Client: My target is the bacterial small ribosomal subunit protein bS20: MANHRSAEKRHRQNLKRRARNRSARAEIRTTIKATLQSIKEGNGEKAAEKAQQATRLLDKGVSHGLVHRNAARRRISRLHRRLAQQAKE

My starting nanobody, numbered sequentially along its chain, is: QVQLQESGGGLVQAGGSLRLSCAVSGISVSDLYVYWYRQAPGKQRELVAIIMRGGTPYYADSAKGRFTISRDNTKNTVYLQMDNLKPEDTAVYYCNATTDDGLYWGQGTQVTVSS

Predicted complex (target, then binder):
Amino acid sequence: MANHRSAEKRHRQNLKRRARNRSARAEIRTTIKATLQSIKEGNGEKAAEKAQQATRLLDKGVSHGLVHRNAARRRISRLHRRLAQQAKE
Amino acid sequence: QVQLQESGGGLVQAGGSLRLSCAVSGISVSDLYVYWYRQAPGKQRELVAIIMRGGTPYYADSAKGRFTISRDNTKNTVYLQMDNLKPEDTAVYYCNATTDDGLYWGQGTQVTVSS
Repeated sequence: MANHRSAEKRHRQNLKRRARNRSARAEIRTTIKATLQSIKEGNGEKAAEKAQQATRLLDKGVSHGLVHRNAARRRISRLHRRLAQQAKE
Repeated sequence: QVQLQESGGGLVQAGGSLRLSCAVSGISVSDLYVYWYRQAPGKQRELVAIIMRGGTPYYADSAKGRFTISRDNTKNTVYLQMDNLKPEDTAVYYCNATTDDGLYWGQGTQVTVSS
């Protein structure tokens, strides 16, 4: 009886954690996509704001083990590089 | 009330160095994502460097290898060390800080690099 209750609690906690992690990863992807779309639309001010948001979410993702440090660095670099190149145009 | 104050700008000859400071009051600098931007006359503002809340730096291509961003939690200040300065680095430099619910700008400090 006690083993079944402990297993059920552990399973419920795992499902909750998976849902939270899935949502956090989706927010990262959505914000990166919004940043890239704003760059494509030529809206530099909105794109800069979204890039800052994406940077915070990626950094938090590293802290929570959702994103590898090097992957986050590359994505942050790419977003800001794209933003800088659009401003030249 | 969060406030950012830049200092350390000035006139320097090409090849020289400057250290910019962004003094933060009203919040711990370790809770912030701090950005350095610059804006040259007639150009749009561009990113120079970021220091993440945990201390990890990021550099724009124009800054890599020449500029260093750092943080001193005891002085509640972020620094931008700029080495091997070029006339192209002439701009007003701004610090900017963000949290989940706040966005703060300093007033800017002028950097002028003569050839």

How does it sit?

Consultant: The structures and the changes in binding are all computed predictions, not lab measurements. The nanobody lies against a helical, largely basic surface. Its Y33 and M52 meet the target around D59, while L47, I50 and Y58 gather at target H80. Binder Y35, Y37 and N96 contact target Q52, and CDR3 reaches target R56 and K60.

Client: In CDR3, T98 hydrogen bonds to target R56. Is the T98I variant a weaker or stronger partner for the target?

Consultant: Much weaker, the prediction suggests. No reliable pose emerges. Isoleucine keeps threonine's branching but lacks its hydroxyl, which may matter in this starting arrangement.

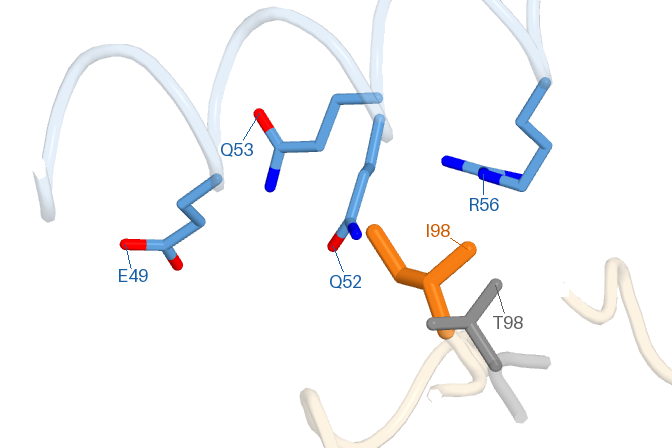
T98I beside target E49, Q52, Q53 and R56, with the old side chain gray, the new one orange and the target's residues blue. In every panel, a dashed line is a polar contact in that particular model; the text counts only contacts that most of the models share.

Client: Is T98R, replacing the same hydrogen-bonding threonine, expected to increase affinity?

Consultant: No; a large decrease is expected. The arginine forms a salt bridge with target E49 and rests on Q52, but it also brings a positive charge close to R56. That repulsion and the lost hydrogen bond probably outweigh the gains.

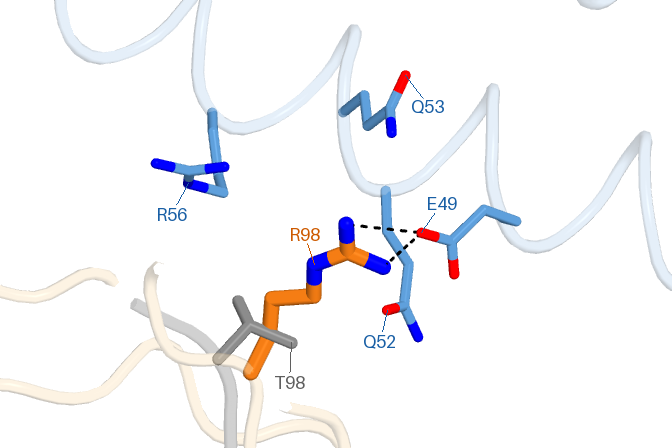
T98R with target E49, Q52, Q53 and R56.

Client: Y58, in CDR2, lies against target I76, S77 and H80. Should Y58S go into the affinity-maturation round?

Consultant: No; it seems to undermine predicted binding severely. Serine makes no lasting contact with the target. It retains a hydroxyl, so the likely loss is the ring's reach and broad packing surface.

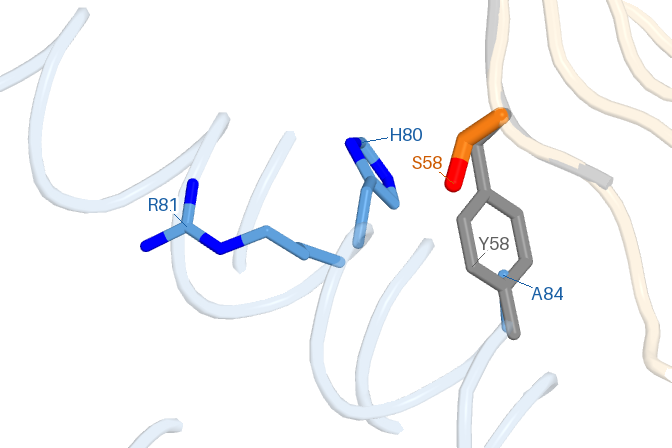
Y58S near target H80, R81 and A84, with the old binder superposed on the new pose.

Client: M52, also in CDR2, touches target T55 and D59. Does M52L make a weaker or stronger partner?

Consultant: Stronger, it appears from the prediction, so it becomes the working design. The pose shifts, and leucine settles against target S77 and H80. Binder Y33 trades target R56 for T55 and I76, and Y35 gains a hydrogen bond to H80, while framework residues Q44 and L47 lose contacts. A compact, branched hydrophobe may let the surrounding tyrosines seat better.

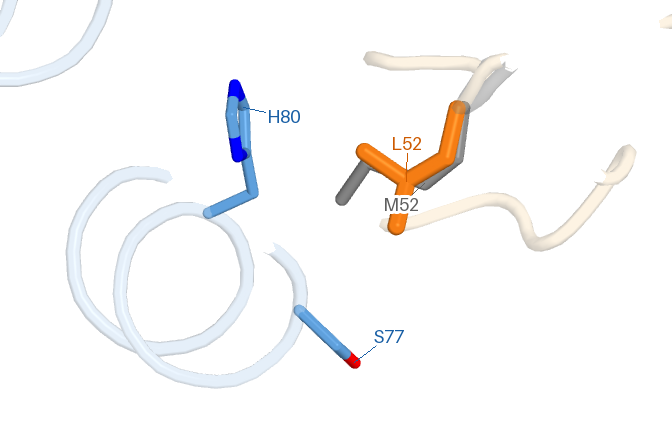
M52L with target S77 and H80, the old binder superposed on the new pose.

Client: Now Y33 lies against target T55 and I76 and hydrogen bonds to D59, and I50 touches H80. T98 bonds to Q52 and rests on R56, while D100 sits near the like-charged D59. Is Y33F/I50M/T98D/D100V expected to increase affinity?

Consultant: No; a steep decrease is expected, with no dependable pose. Phenylalanine cannot make the tyrosine's hydrogen bond to D59, which could contribute, but the blame cannot be assigned to any one mutation.

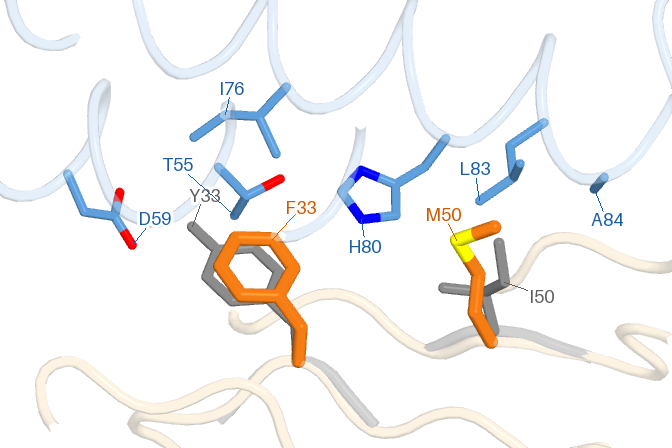
Y33F and I50M, placed on the earlier pose, with target T55, D59, I76, H80, L83 and A84.

Client: L52 rests on target S77 and H80. Should L52N go into the maturation round?

Consultant: No; it seems to weaken predicted binding. The binder adopts a different pose, with the asparagine hydrogen bonding to target D59. Asparagine is close to leucine in size but polar, and its new bond apparently does not repay the lost packing.

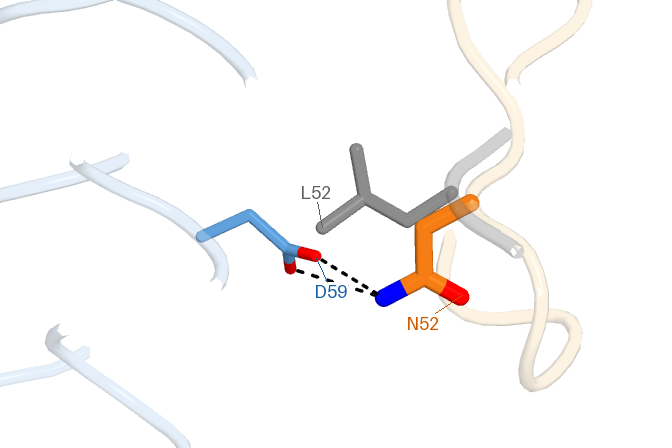
L52N with target D59, the old binder superposed on the new pose.

Client: Y35 contacts target Q52 and bonds to H80, I50 and L52 both touch H80, and R53 forms a salt bridge with D59. Is Y35I/I50P/L52W/R53L weaker or stronger?

Consultant: Far weaker, by the prediction, and it finds no convincing placement. These mutations remove a hydrogen bond and a salt bridge, put proline in a strand and add bulk near H80. Any of those could be responsible.

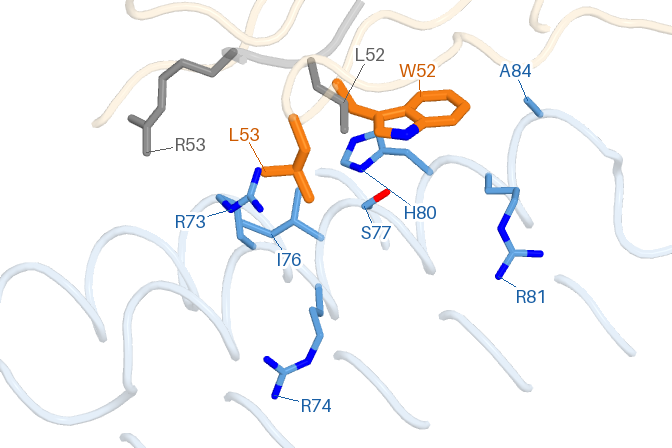
R53L and L52W, placed on the earlier pose, with target R73, R74, I76, S77, H80, R81 and A84.

Client: Y33 and Y35 hydrogen bond to target D59 and H80 respectively, and N96 and T98 both bond to Q52. Is Y33L/Y35I/N96D/T98G expected to raise affinity?

Consultant: No; a large drop is expected, and the pose is unresolved. Losing the rings while disturbing the bonds to Q52 plausibly removes too much support, though the individual effects are unknown.

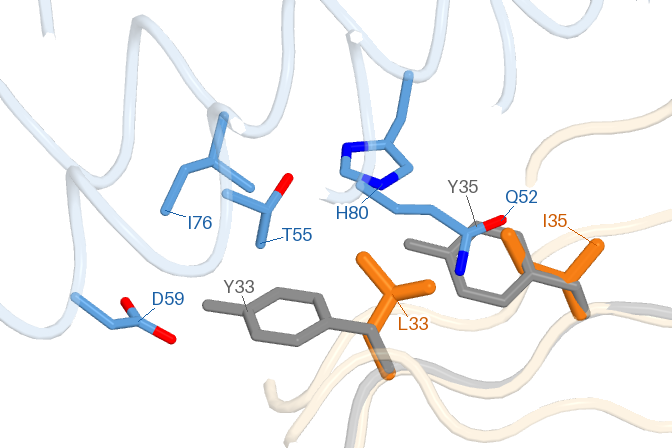
Y33L and Y35I, placed on the earlier pose, with target Q52, T55, D59, I76 and H80.

Client: R53 pairs with target D59, and G54 has no regular partner. T98 contacts Q52 and R56, and D100 is close to D59. Should R53K/G54D/T98I/D100S go into the round?

Consultant: Yes; it seems to boost predicted binding, and the whole set joins M52L in the working design. K53 keeps the salt bridge to target D59, and D54 adds one to R73. I98 nestles against Q52, T55 and R56. S100 removes the negative charge near D59, touches K60 and makes a backbone hydrogen bond to R56.

Better charge matching is a plausible reason, but no single mutation can take the credit. T98I alone was predicted to do great harm to the starting design, so its effect appears to depend on the pose or the accompanying mutations.

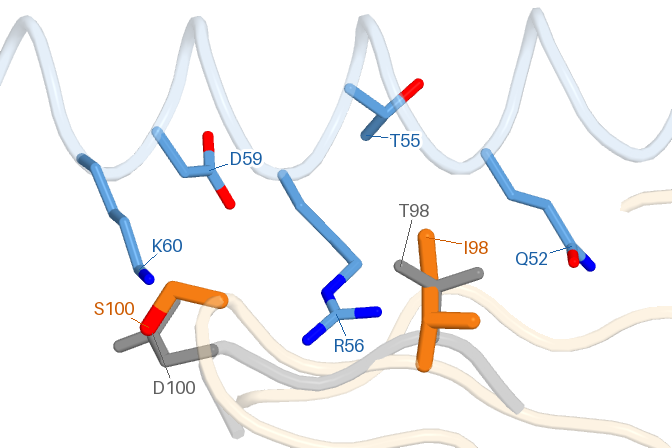
T98I and D100S with target Q52, T55, R56, D59 and K60.

Client: D31, in CDR1, has no consistent contact with the target. Is D31S a weaker or stronger partner?

Consultant: Apparently neither, in the prediction. Serine makes no lasting contact either, so the charge here probably matters little. The working design keeps D31.

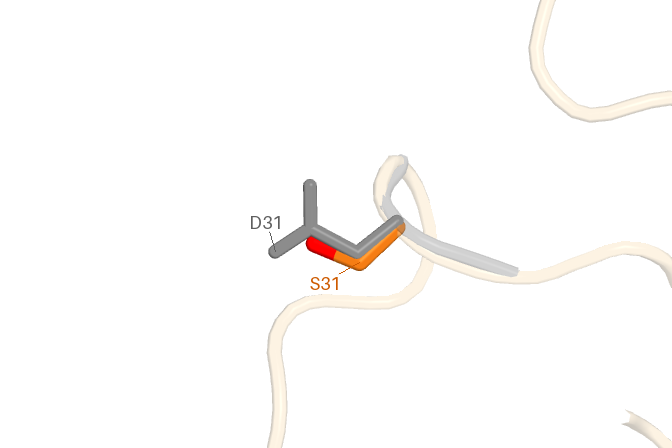
D31S, with no target residue near enough to draw.

Client: L52 now touches target I76, S77 and H80. S100 contacts R56 and K60, D101 forms a salt bridge with K60, and G102 only grazes R56. Is L52V/S100H/D101Y/G102F expected to increase affinity?

Consultant: No; a decrease is expected. Valine reaches only target H80. H100 lies against R56, D59 and K60, while Y101 makes a backbone bond to R56 but gives up the salt bridge. F102 still hardly meets the target. Binder Y58 also loses contacts with S77, and T99 its bond to R56. The added rings may not make up for these losses, though the causes cannot be separated.

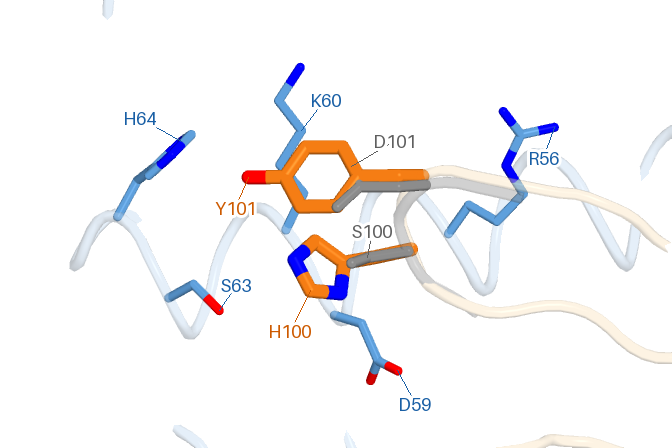
S100H and D101Y with target R56, D59, K60, S63 and H64.

Client: P57, in CDR2, makes no persistent target contact. Should P57T go into the round?

Consultant: Optional; predicted binding seems unaffected. Threonine also stays clear of the target, and the loop apparently does not need proline's rigidity. P57 stays.

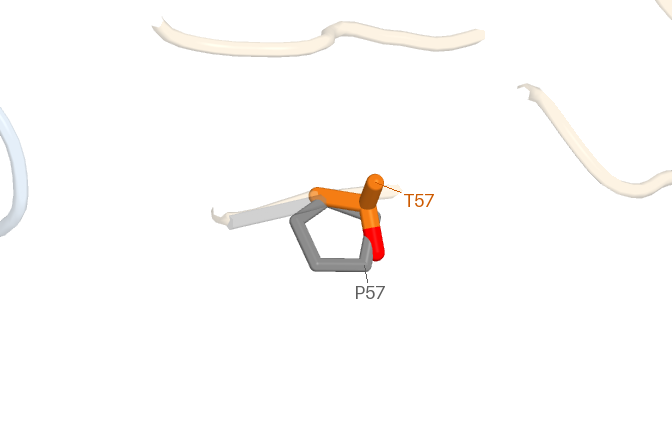
P57T, with no target residue within drawing range.

Client: Its neighbor T56 also lacks a regular partner. Is T56N weaker or stronger?

Consultant: Neither, it appears from the prediction. Asparagine finds no partner of its own. Binder Y58 loses its hydrogen bond to the backbone of target S77 at no evident cost, which suggests that this bond is dispensable. The working design is unchanged.

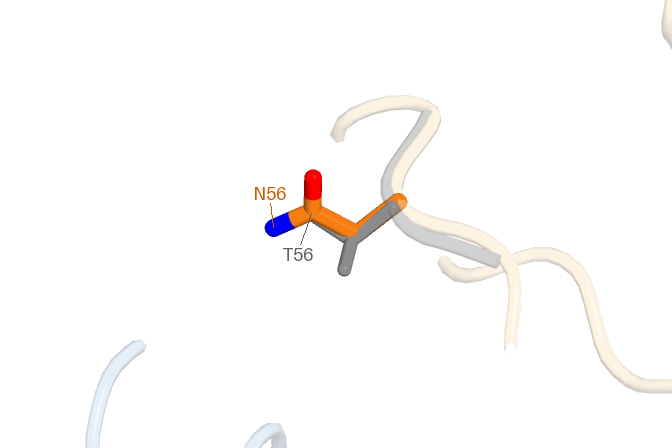
T56N, with no target residue close enough to show.

Client: T99, in CDR3, makes a backbone hydrogen bond to target R56. Is T99N expected to increase affinity?

Consultant: No; no change is expected. Asparagine keeps that bond, although binder S100 loses its own to R56. A backbone contact can survive a side-chain swap, which probably explains the tolerance. T99 is retained.

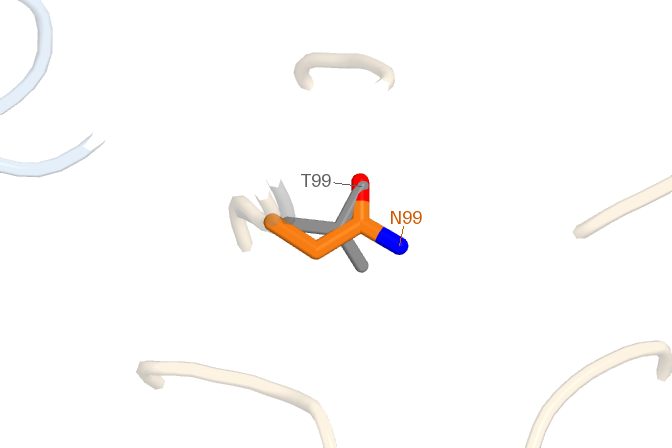
T99N, with no target residue drawn nearby.

Client: Y35 contacts target Q52 and H80, I50 touches H80, S100 meets R56 and K60, and D101 pairs with K60. Should Y35L/I50L/S100D/D101W go into the round?

Consultant: No; it seems to undermine predicted binding badly, leaving no trustworthy pose. The set removes the hydrogen bond to H80 and the D101 salt bridge, and restores an acid that earlier sat near target D59. Each is a possible contributor.

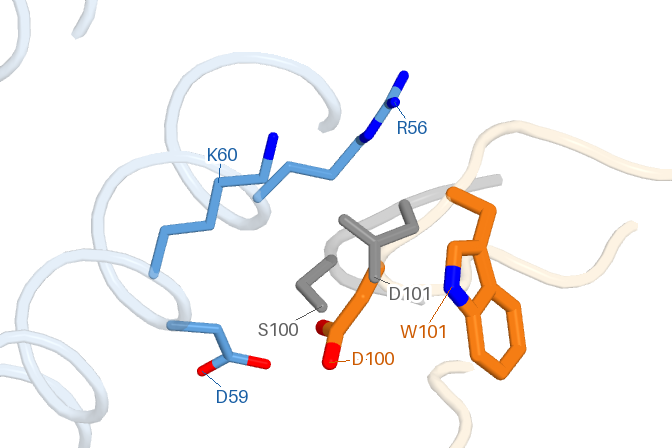
S100D and D101W, placed on the earlier pose, with target R56, D59 and K60.

Client: L52 fits against target I76, S77 and H80. Is L52F a weaker or stronger partner?

Consultant: Much weaker, the prediction indicates, with no settled pose. Phenylalanine is hydrophobic too, so the likely problem is a rigid ring too large for the space.

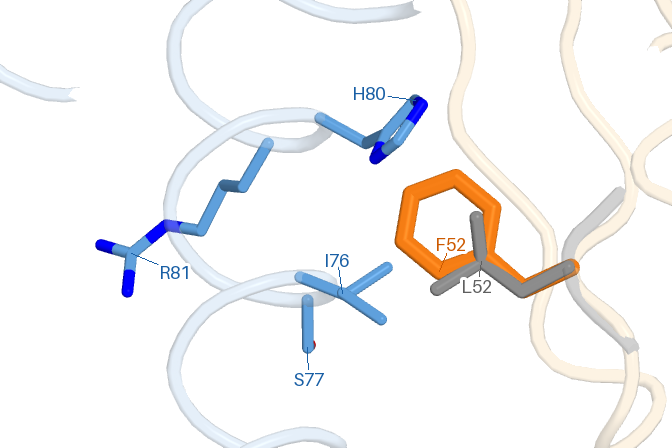
L52F, placed on the earlier pose, with target I76, S77, H80 and R81.

Client: Which design is best overall?

Consultant: M52L/R53K/G54D/T98I/D100S is predicted to bind far better than the start, with a confidently modelled interface. Its sequence is: QVQLQESGGGLVQAGGSLRLSCAVSGISVSDLYVYWYRQAPGKQRELVAIILKDGTPYYADSAKGRFTISRDNTKNTVYLQMDNLKPEDTAVYYCNAITSDGLYWGQGTQVTVSS

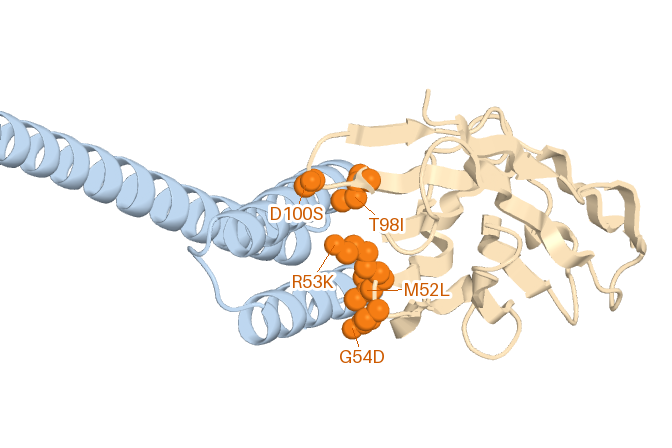
The whole final complex, target pale blue and binder pale orange, with side chains that differ from the start as orange spheres.

Client: What does this target want from a binder?

Consultant: The predictions favor close packing around target I76, S77 and H80, with leucine at binder position 52 and tyrosine at 58. Single mutations support those choices most directly. Binder I50 adds packing, and Y33 and Y35 combine rings with hydrogen bonds to target D59 and H80, though all three were changed only in groups.

Around that patch, they favor matched charges: binder K53 opposite target D59, D54 opposite R73, and D101 opposite K60. In CDR3, N96 bonds to target Q52, I98 packs beside it in the context of the other retained mutations, and the backbone at 99 and 100 holds R56, with a small neutral serine at 100. Binder positions 31, 56, 57 and 99 tolerate the small polar replacements tried.

They argue against a polar or aromatic residue at binder 52, shrinking Y58, placing a positive charge at 98 beside target R56, and replacing several contact residues in ways that strip out the tyrosines' hydrogen bonds or the salt bridges.